Student: What chemical problem does this site on the DUF7684 domain-containing protein from Oxalobacteraceae pose?

Tutor: It is rich in acidic side chains, with aromatic rings and an occasional arginine among them. A binder must replace the water around any charges it covers while fitting against the rings. All structures and binding outcomes here are computed, not measured.

Student: The target is MQTPQLTYLHVRPDEELPPIGGLPPFLAVLVVDEVCEEMWRWDVSRWLAASNCRYVAAWGQYCEDWAESVDDANLEAFDYGEVPEERLIVTSSHEDEELEDAFWYARHRARHPVLQLSTTVILHIAQHGRKGELERLYLEA

The starting minibinder, our initial reference, is GEITMRFVKGRRGRAYLAVSKDGEYVLAFALSIKDGELVVKTYIAEDVNVKVERVKDKYLIVTFEDGEKLVIDLKELKKAVEKELQ

Predicted structure:
Amino acid sequence: MQTPQLTYLHVRPDEELPPIGGLPPFLAVLVVDEVCEEMWRWDVSRWLAASNCRYVAAWGQYCEDWAESVDDANLEAFDYGEVPEERLIVTSSHEDEELEDAFWYARHRARHPVLQLSTTVILHIAQHGRKGELERLYLEA
Amino acid sequence: GEITMRFVKGRRGRAYLAVSKDGEYVLAFALSIKDGELVVKTYIAEDVNVKVERVKDKYLIVTFEDGEKLVIDLKELKKAVEKELQ
């Protein structure tokens, strides 16, 4: 059994997205500190759907819209047909919750119906990084 | 060319109208009902050139690169969404 892996990824709104195709199946905890343009949110959602992301727990600015956008992108990847269960991206939105509660949910309740996700990515959307703080909060949740 | 449409139920109170031309995905409309009104979000496939216009809250008009047009009646679309999401 592999030790769970935590990775922190900081992206700034409207930036070109880095390659993530090399990651194993992962859970993304989306920490959205900024209000983002709808078209860029769509770009991020397609980028996640094209990767090995299999769970998105969204917290922060317009997090319900982020979860919806990922759902839309997951379906688009299959031409709005049937999504195989192993390729389904499960989403949750944590509106009106503290970040620590969203992290707790991601650690302790988030489950994929057929996959065991041992890799977690904190995907931080902000002007400035908060790596040390966010990693600590996640590990203590 | 051949324009096809598929109406798909999604999650979170959403439905989709997916549009293909000559067997290739072109765009989709993500559809929901908010405060009794139809909300339409347009997703155009990568590297596809189409124009989408909303005319007088009655029609969505899709103009394909070759000039062919698809006209979607918004009143009928709303009824279909309401029926699917019941």

What does the binder mutation K69V do?

Tutor: It ranks higher and becomes the reference. Neither side chain makes lasting contact with the target, so the interface offers no explanation. Valine may simply suit this strand.

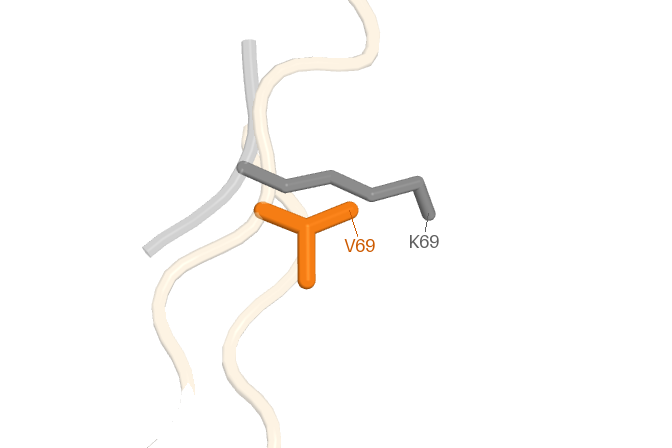
K69V, with no target residue near enough to draw; close-ups show old side chains gray, new ones orange and target residues blue. Only one of the repeated predictions is pictured each time, with dashes for its possible hydrogen bonds; the discussion ignores those that don't recur across predictions.

Student: And A28V, in the third strand?

Tutor: It ranks far lower. Alanine rests against the target's Y80, whereas the valine design cannot be placed reliably on the target. There is probably no room for a branched side chain.

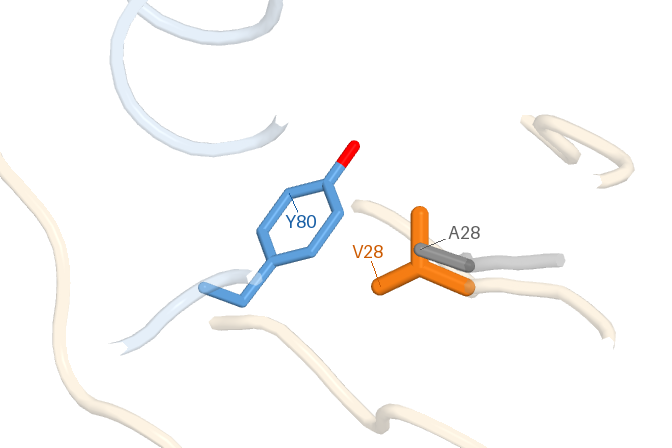
A28V with the target's Y80.

Student: What about R11K?

Tutor: Predicted binding is essentially unchanged, so arginine stays. Lysine preserves the salt bridge to the target's D71 but loses a hydrogen bond to its I89 backbone, suggesting that the charge matters more.

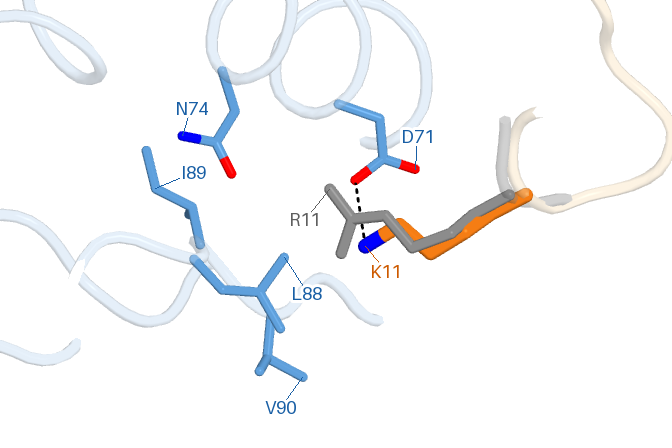
R11K with the target's D71 and I89.

Student: How does S20F fare?

Tutor: It is predicted to strengthen binding and joins the reference. Serine had no regular partner, while phenylalanine lies against the target's D79. The added surface plausibly outweighs the loss of a hydrogen bond from binder R6 to the target's Y80 backbone.

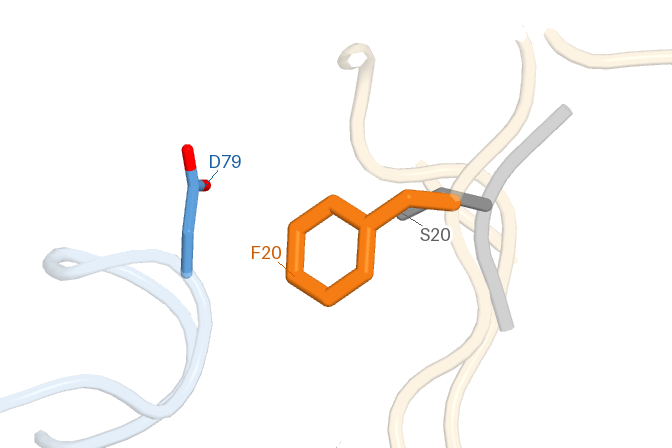
S20F with the target's D79.

Student: And R12N, in a loop?

Tutor: It scores far below the reference. Arginine leans on the target's E68, forms a salt bridge with D71, and hydrogen-bonds to the backbone and side chain of T91. Asparagine only hydrogen-bonds to D71, apparently lacking the reach and charge to link these residues.

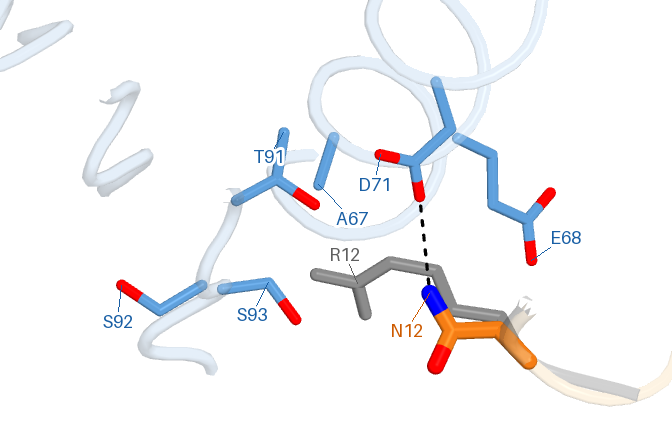
R12N with the target's E68, D71 and T91.

Student: What if R6K, V26A and E84L come together?

Tutor: They rank about level with the reference and are not kept. Lysine retains arginine's hydrogen bond to the target's D79 backbone but loses contact with G81. Binder positions 26 and 84 stay clear of the target.

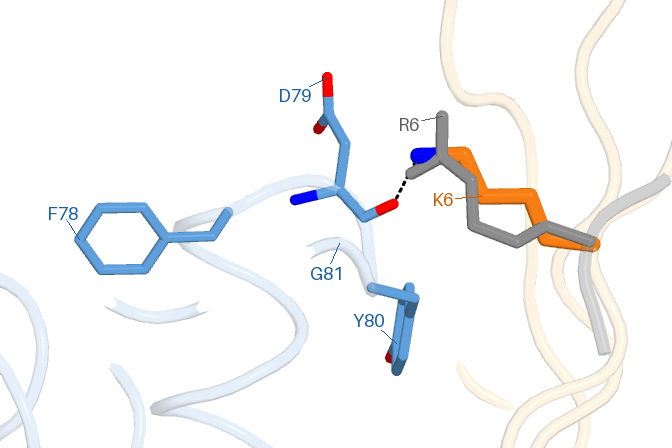
R6K with the target's D79 and G81.

Student: And R6K alone?

Tutor: Predicted binding again holds steady, and arginine remains. This time lysine only skims the target's D79, Y80 and G81, so that backbone hydrogen bond seems dispensable.

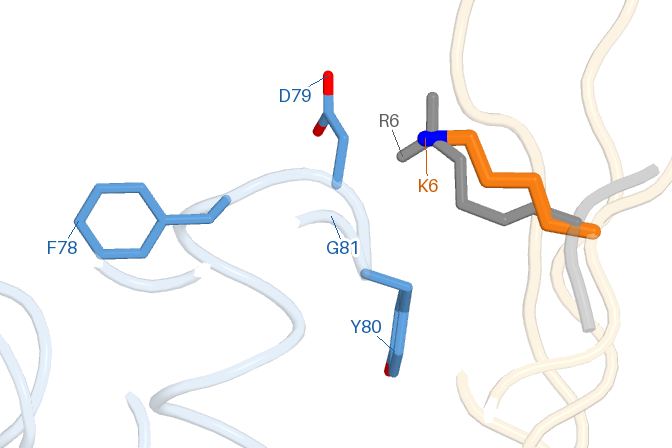
R6K with the target's D79, Y80 and G81.

Student: What happens with Y16L, in the second strand?

Tutor: Predicted binding is greatly reduced. Tyrosine hydrogen-bonds to the target's D72 and nestles against D72, L75 and Y80, while leucine reaches only Y80. New hydrogen bonds, from binder R11 to target N74 and binder Y25 to target Y80, do not compensate. Ring and hydroxyl may both matter.

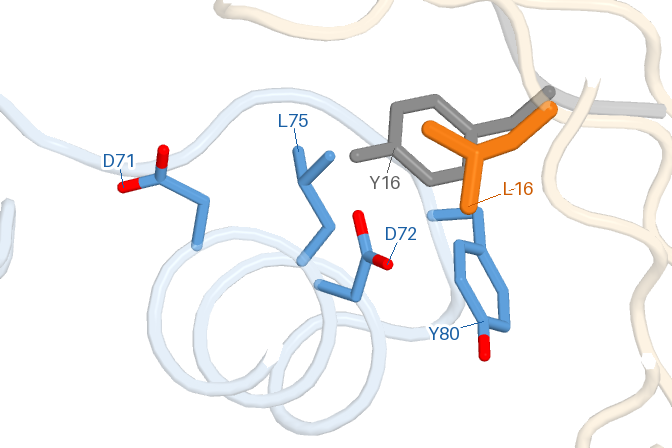
Y16L with the target's D72, L75 and Y80.

Student: And nearby A18I?

Tutor: It ranks much worse. Isoleucine touches the target's Y80 as alanine did, but the surroundings rearrange. Although some polar contacts appear, binder R12, F20 and K41 lose their contacts with target E68, D79 and E38, respectively. The extra bulk probably shifts the binder.

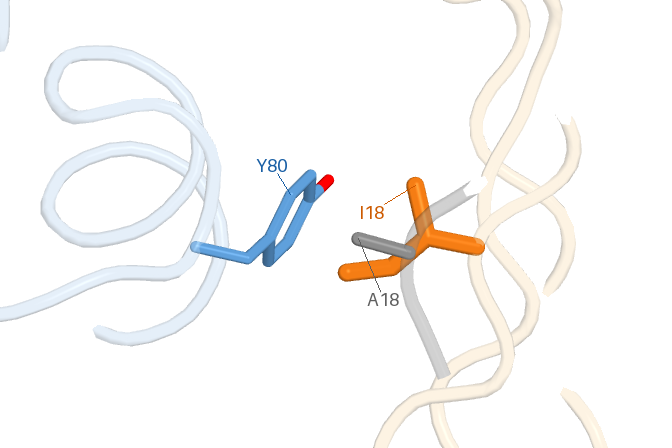
A18I with the target's Y80.

Student: How about R11L, Y43W and A45H together?

Tutor: This step ranks far lower. Leucine gives up the bonds to the target's D71 and I89. Tryptophan keeps tyrosine's contact with target W42 and adds R46, but loses the hydrogen bond to D72. Histidine finds no partner, and binder K41 loses its salt bridge. No single mutation can be blamed.

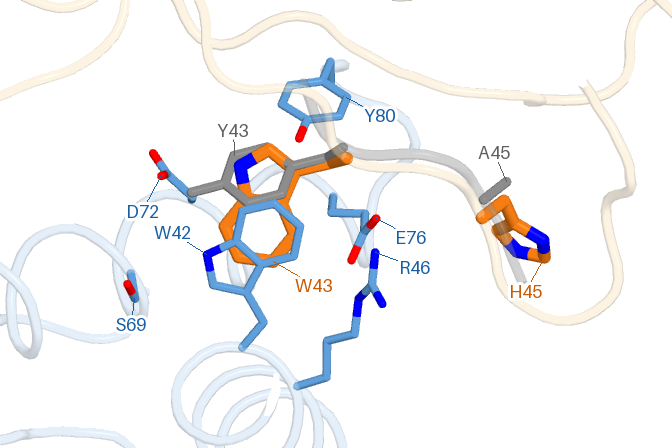
Y43W and A45H with the target's W42, R46, D72 and E76.

Student: What does Y43K do?

Tutor: It is predicted to weaken binding. Lysine still lies against the target's W42 and D72, and replaces the hydrogen bond to D72 with a salt bridge. A rigid ring may fit here better than a flexible chain, even one with a complementary charge.

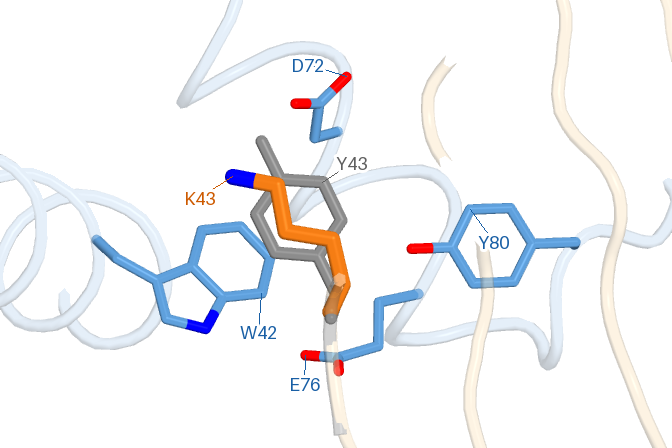
Y43K with the target's W42 and D72.

Student: And E46R, in a binder loop?

Tutor: It ranks about the same and is set aside. Glutamate only grazed the target's own R46. Arginine lies against it, but brings like charges together, so contact and repulsion may cancel.

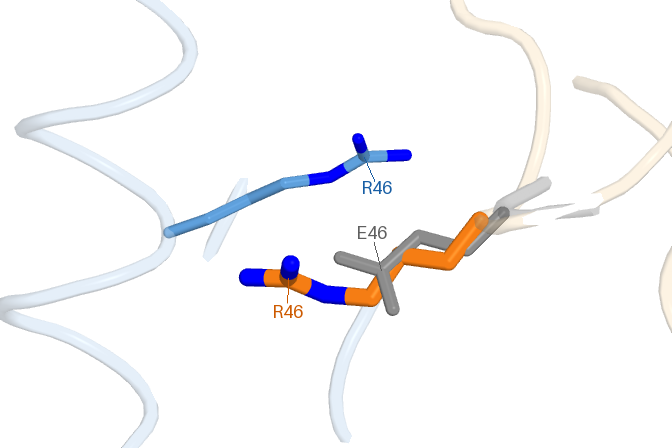
Binder mutation E46R with the target's R46.

Student: What about V8T, Y16W and Y25D?

Tutor: The combination scores far below the reference, and no trustworthy complex emerges. Previously, binder V8 brushed the target's Y80, Y16 engaged D72, L75 and Y80, and Y25 hydrogen-bonded to E76 beside Y80. Tryptophan could crowd the site and aspartate could repel its acids, but these effects cannot be separated.

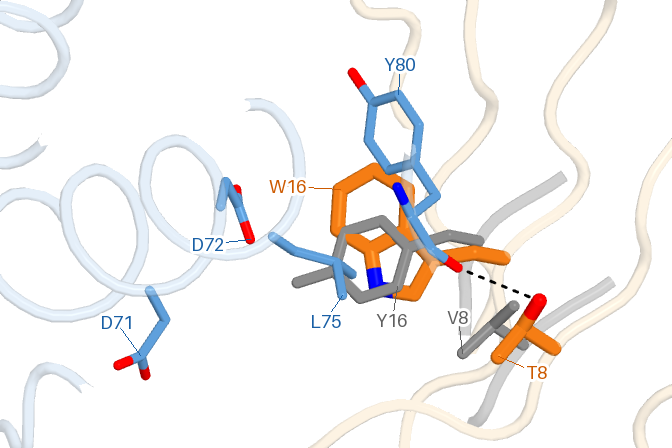
Y16W and V8T with the target's D72, L75 and Y80.

Student: And G13K, V55I and K58D?

Tutor: Predicted binding is improved, and all three enter the reference. None of these positions holds on to the target before or after, so contacts explain neither the gain nor which mutation supplies it.

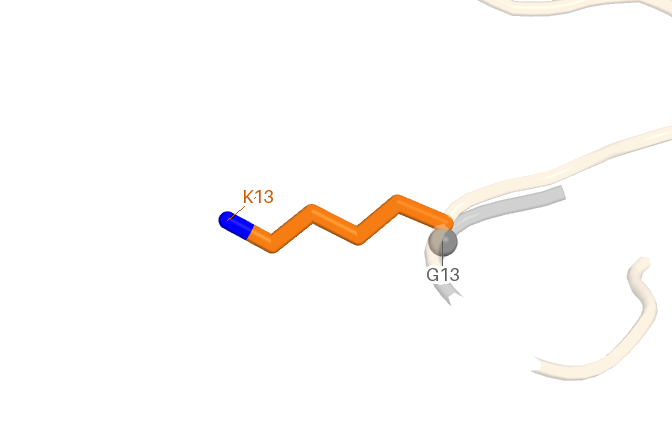
G13K, with no target residue close enough to draw.

Student: How do R11L, A30G and K41E fare?

Tutor: They rank much lower. Leucine again loses the bonds to the target's D71 and I89, and glycine removes a faint contact with D72. Glutamate replaces a salt bridge to target E38 with negative charge near E38 and D72. Lost attraction and added repulsion plausibly combine.

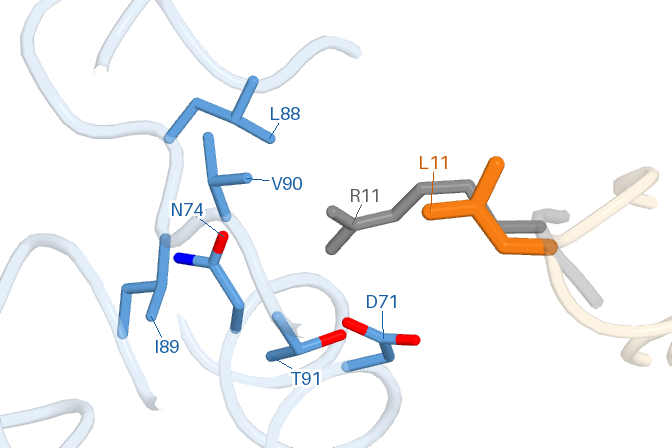
R11L with the target's D71 and I89.

Student: What about K41Q?

Tutor: Predicted binding is about the same, so lysine stays. Glutamine trades the salt bridge to the target's E38 for a hydrogen bond, and removes a positive charge from beside target R41. Those effects may balance.

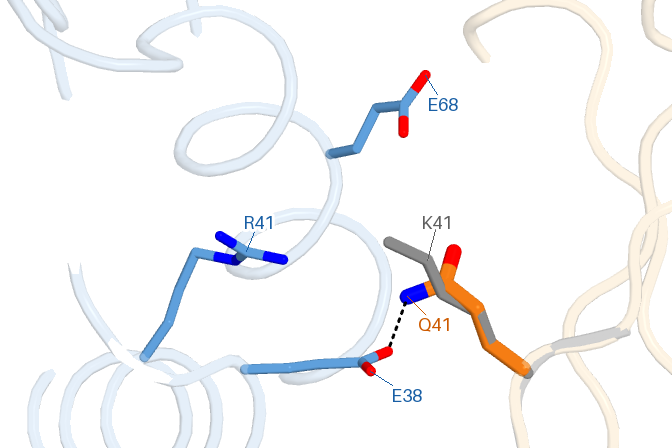
K41Q with the target's E38 and R41.

Student: And F20R, I44E and A45E?

Tutor: Together they rank far worse. Arginine hydrogen-bonds to the target's D79 backbone instead of covering that residue. Position 44 loses its backbone hydrogen bond to target R46, and position 45 its light contacts. Binder R6 also loses its bond to target D79, and Y25 lets go of E76. The disruption is broad and cannot be assigned to one mutation.

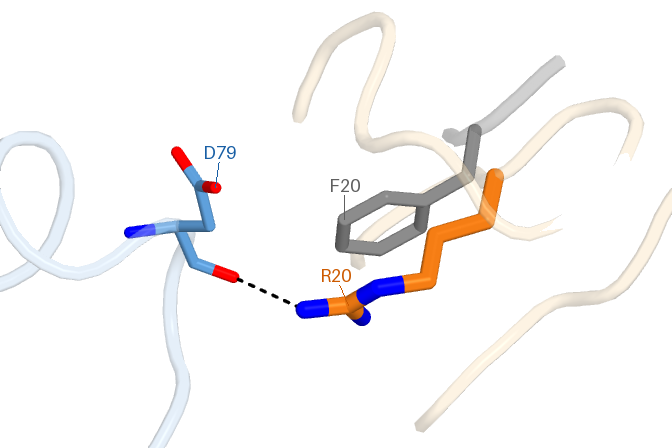
F20R with the target's D79.

Student: Which design is best overall?

Tutor: The one carrying K69V, S20F, G13K, V55I and K58D. It ranks far above the start and has a confidently predicted interface.

Its sequence is GEITMRFVKGRRKRAYLAVFKDGEYVLAFALSIKDGELVVKTYIAEDVNVKVERIKDDYLIVTFEDGEVLVIDLKELKKAVEKELQ

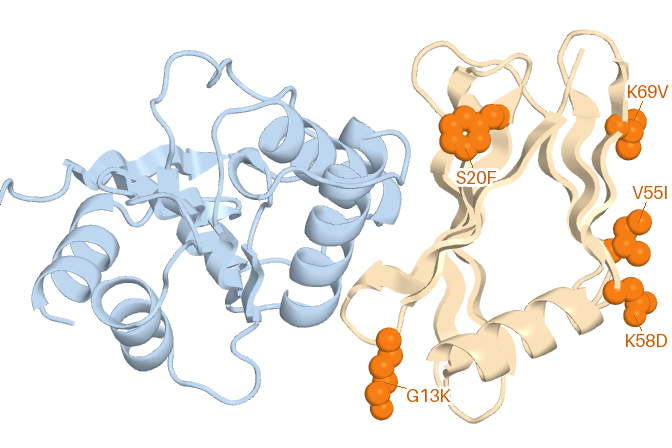
The final complex, with the target pale blue, the binder pale orange and side chains that differ from the start as orange spheres.

Student: So what does this target want from a binder?

Tutor: The predictions favor positive side chains facing its acids. Binder R12 links target E68, D71 and T91, while position 11 can pair with D71 through arginine or lysine. Binder R14 pairs with target E68 and D72, though it was never varied.

They also favor aromatic rings: binder Y16 and Y43 hydrogen-bonding to target D72, F20 against D79, and, on less direct evidence, Y25 at E76. Binder positions 18 and 28 do best as small alanines beside target Y80, whereas position 6 tolerates lysine and position 41 glutamine.

Avoid enlarging those alanines, shortening R12, or replacing the ring at 16 or 43 with an open chain. Acids facing the target's acids, and loss of the charge at 11, also look unfavorable, although they appear only in combined mutations.